# Antibody Fv design against a Morchella autophagy-related protein

The target was an autophagy-related protein from Morchella.

Target sequence: MFKDDFNFAIRQEKYMAIMKKYPKCVPIVCESGSRGLHHMCRREFSVERTQTLAGVMWRIRRDAKVSETEALFVMVDGVVQPSSIEMGIIYDWAKDEDGWLYITYVKENTFGEEVKEVKEA

Starting Fv, numbered sequentially along each chain: VH: EVQLQQSGAELVRPGASVKLSCTTSGFSIERFTIHWVKQRPEQGLEWIGRLFPLLGNIKYDPKFQGKATITVDTSSNTAYLHLSSLTSEDTAVYYCDGINFRTNMDYWGPGTSVTVSS VL: DIVMTQSPSSLTVTTGEKVTMTCKSSQSPGASSDLILLMTWYQQKPGQSPKLLIYWGSTRYSGVPDRFTGSGSGTDFTLSISGVQAEDLAVYYCQNNFKGRLTFGAGTKLELK

Modelled complex:
């Protein structure tokens, strides 16, 4: 995880660097919440403030190789947000103290949840 | 059928501690985001904190920092709320609210009554 | 620090009336006009746990009748019930999400005349 790899001071330095390069964008850290899920090629990136969460989800599907048969769930602080929301709005409400917006994604096979349901029978 | 089961009523003395539980049935607790909510008698709802069991992420309302501790045991599908240094202000019903992040289905437990009495 | 101000604190109505209750966020409007997407409404009947009614400002939860409508803009949000029924007698709470912190309003009690 990004917060495990870098202390607060380093995360702020990385934030300042990306904001210097893309001053009108939303700086995002996007990380897998699924066990054994392959990571995106790049977890740190910026998007336009008007970019919707749906657009970010499309990028995650492409870069994390989420197949059309897999479900993708995207959360901010463990809360699912509407896909039509603009990233600038999420950023203004959910940015971390280090300046980054943290997004967690989970991909699941369409059968994975049903296996856990059998446990209680 | 999905249910959240909560531990039974607690009668405790001031200064004591109590540990409340919330167990998911029907699905693994790792499918949920779990919120803890306090409701004092004849009063409104107060958010205590949130647990994301899949990653172990926890967030507290600043009012409950040092008062409340949220933990989870995923093998038993149980989240816990620990309340310390109890006072009469802690007399309330404590709800767990589980939101299945795949379906957005919302499940509330029946609440656990905690009474702090001298 | 967000305060959610609900008004009125109580309403007494006759079955079939339209009711409107409001919720106002103390957060500055300098943020986006899409704050409605962060709003949730709960219904709590006497002796029961809260139930989700409206999420993302205006989306009805599964099984919620279409007489319930959530709306709003800026920091001002509204729950309307067109044609109140006896089973609608409850306390209604708004809730905002800000930086992953949830803040409830004080509630609006709906009573039948």
């Amino acid at each position: 995880m990004f917060k495990d790899d870098f202390n607060f001071a380093i995360r702020q330095e990385k934030y300042m660097a990306i904001m210097k390069k893309y001053p009108k964008c939303v700086p995002i850290v996007c990380e897998s919440g699924s066990r054994g899920l392959h990571h995106m090629c790049r977890r740190e990136f910026s998007v336009e403030r008007t970019q919707t969460l749906a657009g970010v989800m499309w990028r995650i599907r492409r870069d994390a190789k989420v197949s059309e048969t897999e479900a993708l769930f995207v959360m901010v602080d463990g809360v699912v947000q509407p896909s039509s929301i603009e990233m600038g709005i999420i950023y203004d409400w959910a940015k971390d103290e280090d300046g980054w917006l943290y997004i967690t994604y989970v991909k699941e096979n369409t059968f994975g949840e049903e296996v856990k349901e059998v446990k209680e029978a | 059928e999905v249910q959240l089961q909560q531990s039974g009523a607690e009668l405790v003395r001031p200064g004591a501690s109590v540990k409340l539980s919330c167990t998911t049935s029907g699905f693994s607790i790792e499918r949920f985001t779990i919120h803890w909510v306090k409701q004092r008698p004849e009063q409104g709802l107060e958010w205590i904190g949130r647990l994301f069991p899949l990653l172990g992420n926890i967030k507290y309302d600043p009012k409950f920092q040092g008062k409340a501790t949220i933990t989870v045991d995923t093998s038993s599908n149980t989240a816990y709320l620990h309340l310390s240094s109890l006072t009469s202000e802690d007399t309330a019903v404590y709800y767990c609210d589980g939101i299945n992040f795949r379906t957005n289905m919302d499940y509330w437990g029946p609440g656990t009554s905690v009474t702090v009495s001298s | 620090d967000i305060v959610m101000t609900q008004s009125p604190s109580s309403l007494t109505v006759t079955t079939g009336e339209k009711v409107t209750m409001t919720c106002k966020s103390s957060q500055s409007p300098g943020a986006s006009s899409d704050l409605i997407l962060l709003m949730t409404w709960y219904q709590q009947k006497p002796g029961q746990s809260p139930k989700l009614l409206i999420y993302w400002g205006s989306t009805r939860y599964s099984g919620v009748p279409d007489r319930f409508t959530g709306s709003g803009s800026g920091t001002d949000f509204t729950l309307s019930i067109s044609g109140v029924q006896a089973e609608d007698l409850a306390v209604y709470y708004c809730q905002n999400n800000f930086k992953g912190r949830l803040t409830f309003g004080a509630g609006t009690k709906l009573e039948l005349k």

All structures and effects described here came from computation, and none was measured in an experiment.

## The periphery and the VH contacts near target G78

The first design was VH S28->Q + VL N96->A, in CDR-H1 and CDR-L3, where neither original residue kept a consistent contact with the target. Predicted affinity decreased, and the starting Fv remained the current lead. The variant could not be placed reliably on the target, so contacts did not explain the loss.

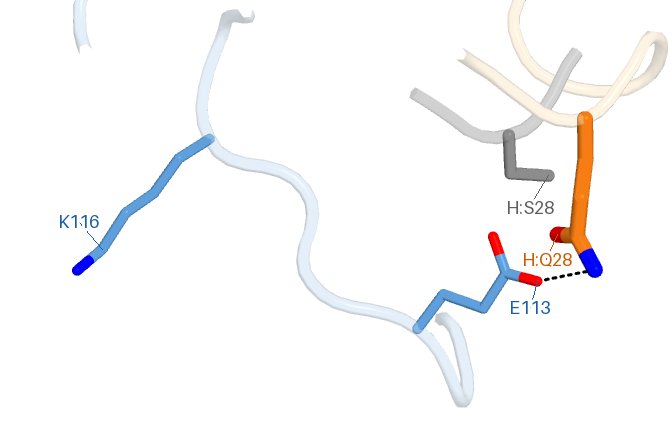
VH S28->Q with target E113 and K116, showing the old side chain in gray, the new one in orange and target residues in blue. Only one of the repeated predictions is pictured each time, with dashes for its possible hydrogen bonds; the text follows the consensus of the predictions, so the two can differ.

In VH T33->N + VH L55->R, the original threonine had hydrogen-bonded to the backbone of target G78, and the leucine had rested against target M1, G33 and T104. Predicted binding was essentially unchanged, and neither substitution was kept. VH N33 bonded to the backbones of target D77 and G78, while VH R55 still touched target M1 and T104 and bonded to the backbone of target S32. The added hydrogen bonds may only have repaid the cost of stripping water from more polar side chains.

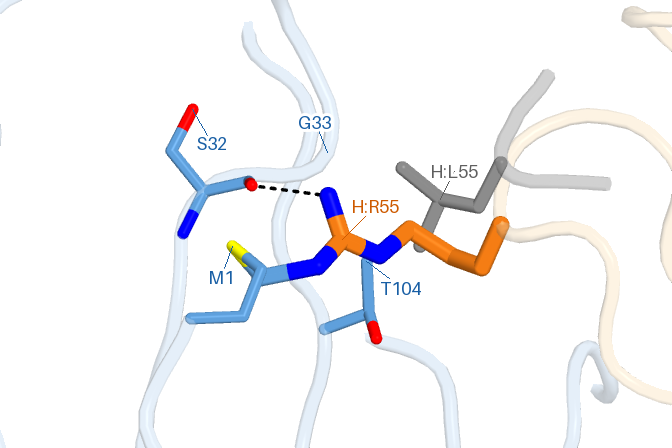
VH L55->R with target M1, S32, G33 and T104.

## CDR-L1 and the surface around target E86

Next came VL A31->Q + VL D34->N. The alanine had no lasting target contact, while the aspartate lay against target I89, close to the like charge of target E86. The result was a predicted gain, and this design became the current lead. VL N34 touched target I85, E86 and I89 and hydrogen-bonded to the E86 backbone, whereas VL Q31 found no regular partner. Replacing a repelled carboxylate with a neutral hydrogen-bond donor was the likeliest reason, although the substitutions were not tested separately.

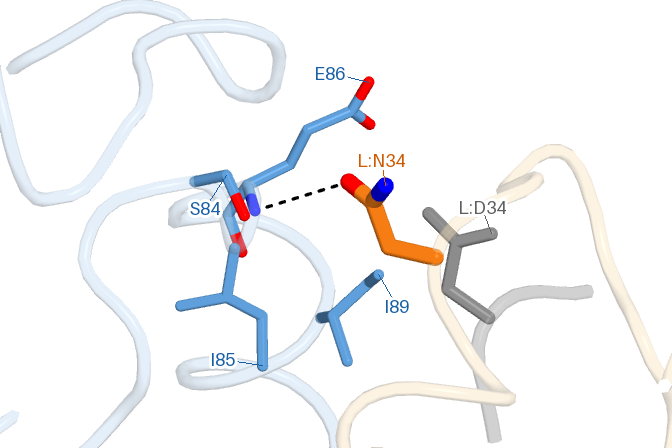
VL D34->N with target S84, I85, E86 and I89.

## The target loop from D77 to P82

VH R50->E + VL W56->Y changed both sides of this contact. The arginine had touched target D77 and hydrogen-bonded to its backbone, and the tryptophan had covered target Q81 and P82. Predicted affinity decreased sharply, and the current lead stood. No dependable model of the complex emerged. A glutamate could have been repelled by target D77, and tyrosine offered less ring surface than tryptophan.

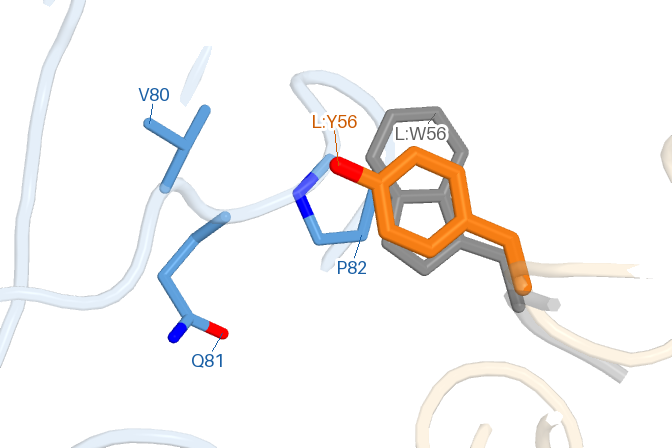
VL W56->Y with target V80, Q81 and P82.

VH R31->K + VH R50->F replaced the same partner of target D77, along with an arginine that only grazed target E117. The pair was predicted to impair binding severely and was dropped. Its binding geometry was uncertain. Since both designs lacking VH R50 fared badly, its positive charge and hydrogen-bond donors probably suited this acidic loop, though each carried a second substitution.

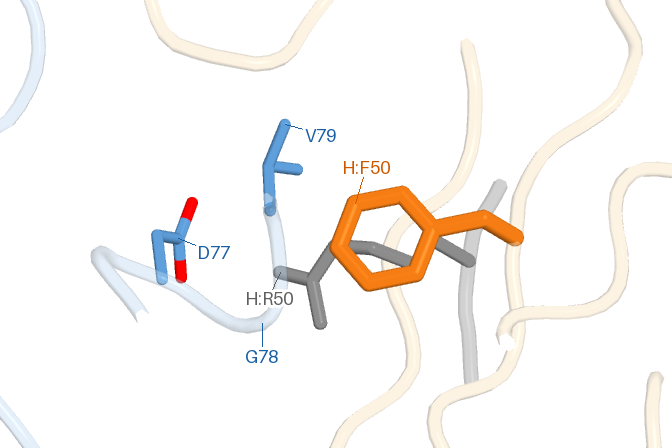
VH R50->F with target D77, G78 and V79.

Three hydrophobic positions changed in VH F52->W + VL L37->Y + VL F98->I. VH F52 had lain on target M75 and G78, VL L37 on target P82 and I85, and VL F98 on target W93. Predicted affinity increased, and all three substitutions entered the current lead.

The Fv shifted on the target, with VH W52 spanning target M75, D77, G78 and T104. VL Y37 kept the leucine's partners, VL I98 only brushed target W93, and some contacts elsewhere lapsed, including that of VL N34 with target I89. The broader indole ring plausibly covered the strand and loop surface better, but its contribution was not isolated.

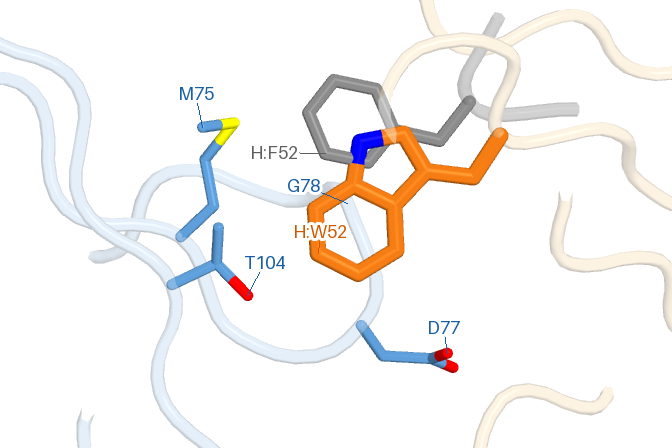
VH F52->W with target M75, D77, G78 and T104.

## The target helix at W93 and the acidic stretch from E108

In VH F27->Y + VL P29->L + VL S32->W, the phenylalanine had contacted target E117 and the proline target W93. The serine had sat against target D92, with a backbone hydrogen bond to it. A large predicted loss followed, leaving the current lead in place. With no trustworthy bound structure, the cause stayed open. Bulkier side chains may have crowded the helix, or removing the proline may have loosened CDR-L1.

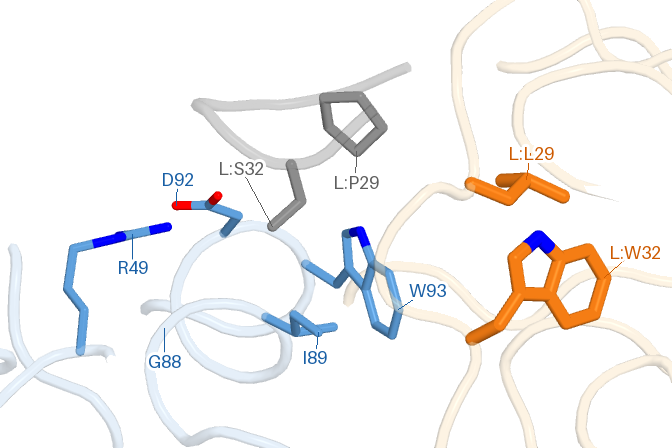
VL S32->W + VL P29->L, overlaid on the earlier design's pose, with target R49, G88, I89, D92 and W93.

VH W52->D + VH R102->L replaced the tryptophan over target M75, D77, G78 and T104, and a CDR-H3 arginine that leaned on target F73 and formed salt bridges with target E108 and E113. Predicted affinity fell steeply, and the design was set aside. Its new contacts could not be established. Aspartate would have put a small acid near target D77, and leucine could not have kept the salt bridges, so either might have been responsible.

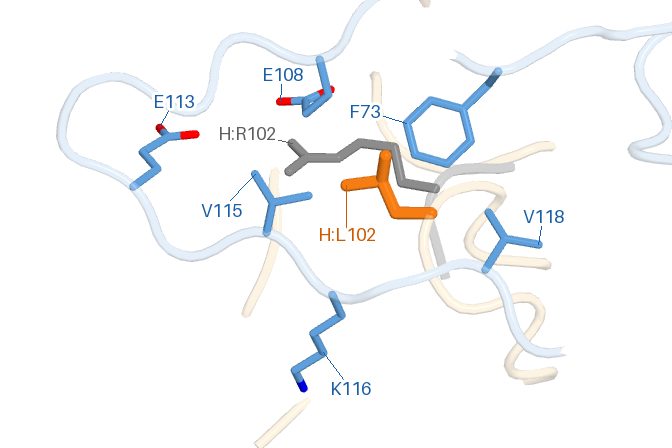
VH R102->L with target F73, E108, E113, V115, K116 and V118.

## Positions beside the contact residues

VH T103->N + VL M39->I involved two residues with no persistent target contact. Together they were predicted to improve binding, and the design became the current lead. Neither new side chain engaged the target steadily. Elsewhere, VL K99 gained a contact with target A94 and a hydrogen bond to the backbone of target K95. VH T33 exchanged its hydrogen bond to target G78 for simple contact, and VH R31 and VH R50 lost salt bridges to target E113 and D77, respectively. These mixed changes did not clearly explain the gain, which may have reflected an adjustment in loop shape.

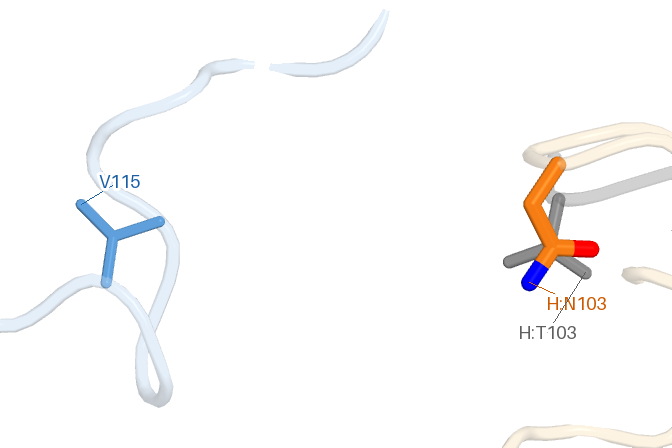
VH T103->N with target V115.

VH R31->S + VH N103->T removed an arginine then salt-bridged to target E108 and restored threonine where the asparagine had no regular partner. This brought a predicted gain, and both substitutions passed into the current lead. Neither new residue held a target contact, but VH T33 recovered its hydrogen bond to the backbone of target G78. A smaller neighbour may have let CDR-H1 settle more favorably. Neither the VH R31 salt bridge nor VH N103 appeared necessary.

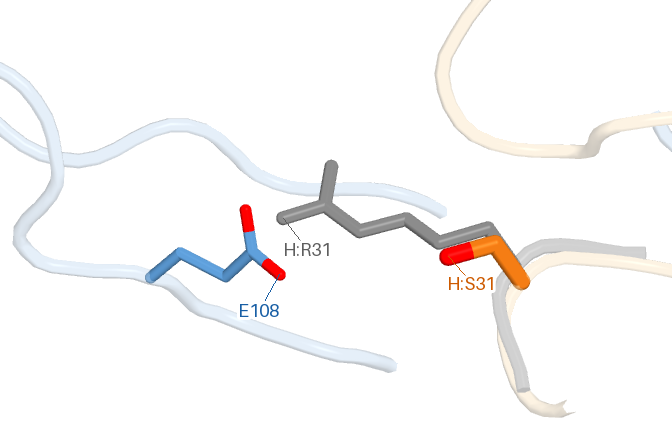
VH R31->S with target E108.

## CDR-H2 over target M75 and T104

In VH W52->E + VH L54->I, the tryptophan had covered target M75, D77, G78 and T104, and the leucine had touched target G33. The predicted loss was large, and the current lead was retained. In a shifted complex, VH I54 still touched target G33. VH E52 hydrogen-bonded to the backbone of target G78 but no longer reached target M75 or T104, and its charge lay close to target D77. The salt bridge to that aspartate moved from VH K59 to VH R50. Lost nonpolar coverage and charge repulsion at VH position 52 were the likely causes.

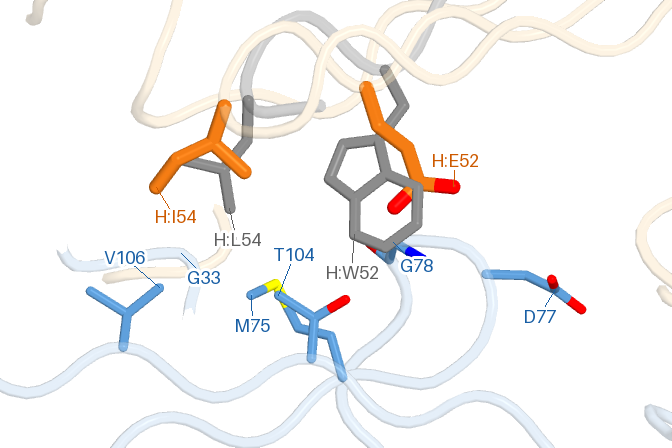
VH W52->E + VH L54->I with target G33, M75, D77, G78, T104 and V106.

## The VL face along target P82 to W93

VL Q31->A + VL I98->F restored two starting residues. The glutamine had skimmed target D92, and the isoleucine by then rested on target W93. Predicted affinity held about level, so the current lead stayed. Alanine and phenylalanine made much the same contacts, and VL Y37 additionally reached target I89. Both positions seemed tolerant, which suggested that the earlier gains had owed more to the substitutions accompanying them.

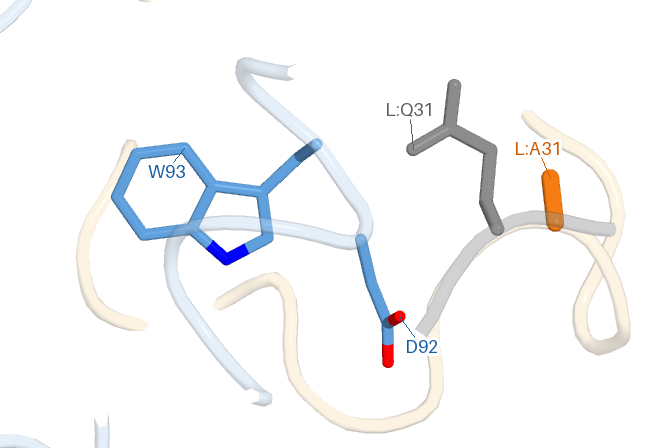
VL Q31->A with target D92 and W93.

VL S32->N + VL Y37->F altered a serine lying against target D92 and a tyrosine lying against target P82 and I85. There was no appreciable predicted change, and the pair was not carried forward. VL N32 made only glancing contact with target I89 and D92, while VL F37 kept target I85 but lost P82. The tyrosine hydroxyl probably contributed little.

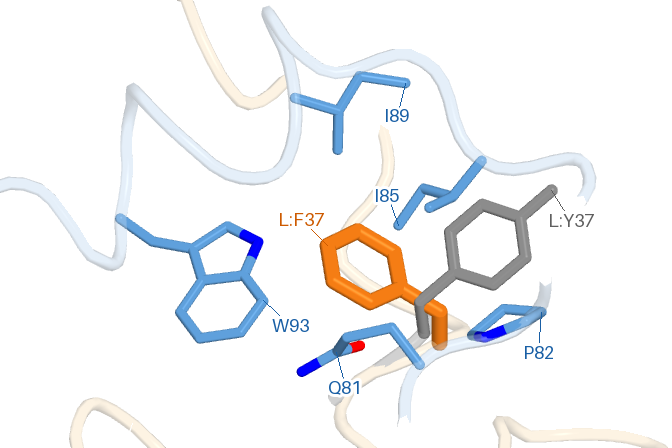
VL Y37->F with target Q81, P82, I85, I89 and W93.

## CDR-H2 and CDR-H3 on the target strands

VH W52->E + VH R102->N replaced the indole over target M75, D77, G78 and T104 and the arginine that touched target F73 and paired with target E108. It was predicted to impair binding greatly, and the current lead was unchanged. No reliable bound arrangement was found. The glutamate presumably met the same repulsion as before, and asparagine lacked the arginine's reach and charge.

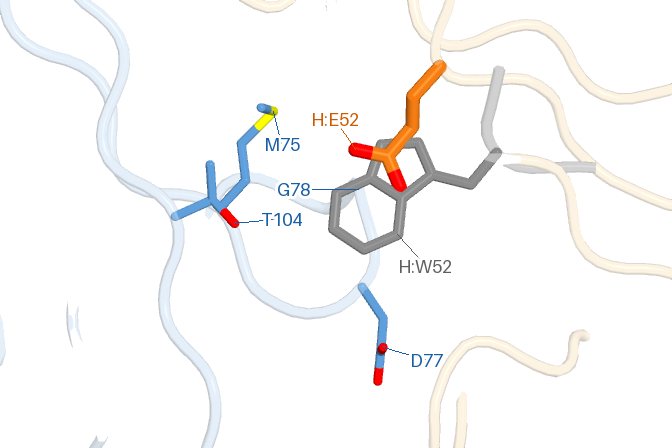
VH W52->E with target M75, D77, G78 and T104.

VH W52->Y + VH R102->P started from the same two residues and the same contacts. Predicted affinity decreased markedly, and the design was discarded. The modelled complex was too uncertain to interpret. Because phenylalanine had served at VH position 52 in the starting Fv, the proline was the stronger suspect, as it removed the salt bridge and could have distorted CDR-H3. A cost from the tyrosine could not be excluded.

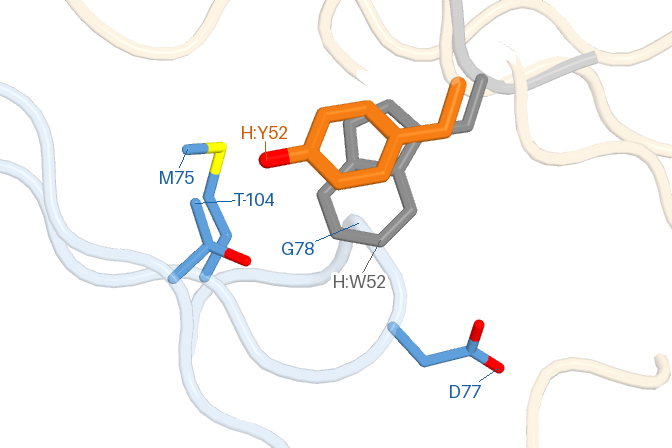
VH W52->Y with target M75, D77, G78 and T104.

## The whole interface

The best design overall carried VH R31->S + VH F52->W + VL A31->Q + VL D34->N + VL L37->Y + VL M39->I + VL F98->I. It showed a large predicted gain over the starting Fv, and its interface was modelled with confidence.

Final sequence: VH: EVQLQQSGAELVRPGASVKLSCTTSGFSIESFTIHWVKQRPEQGLEWIGRLWPLLGNIKYDPKFQGKATITVDTSSNTAYLHLSSLTSEDTAVYYCDGINFRTNMDYWGPGTSVTVSS VL: DIVMTQSPSSLTVTTGEKVTMTCKSSQSPGQSSNLIYLITWYQQKPGQSPKLLIYWGSTRYSGVPDRFTGSGSGTDFTLSISGVQAEDLAVYYCQNNIKGRLTFGAGTKLELK

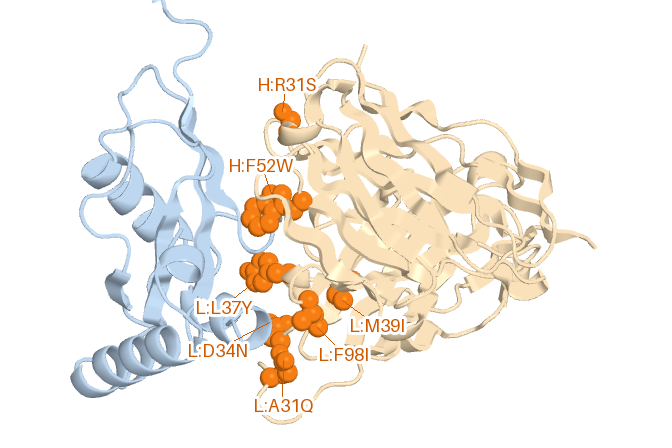
The whole final complex, with the target in pale blue, the binder in pale orange and the side chains that differ from the start as orange spheres.

On VH, the predictions favored a broad aromatic at position 52, with tryptophan covering target M75, D77, G78 and T104, while VH F101 lay on target F73, M75 and V106. Around this nonpolar core they favored hydrogen-bond donors and well-placed positive charges. VH T33 and VH R50 bonded to the backbones of target G78 and D77, VH K59 paired with target D77, and VH R102 paired with target E108.

On VL, the favored design placed the rings of W56 and Y37 over target V80 to P82 and I85, and set VL L38, I98 and K99 around target W93. A neutral amide appeared preferable to an acid at VL position 34. There was latitude for tyrosine or phenylalanine at VL position 37, and for isoleucine or phenylalanine at VL position 98.

The predictions disfavored designs that put acids near target D77 or E86, removed VH R50 or VH R102, or added bulk at VL positions 29 and 32. Every design combined substitutions, so these preferences for single positions remained inferences.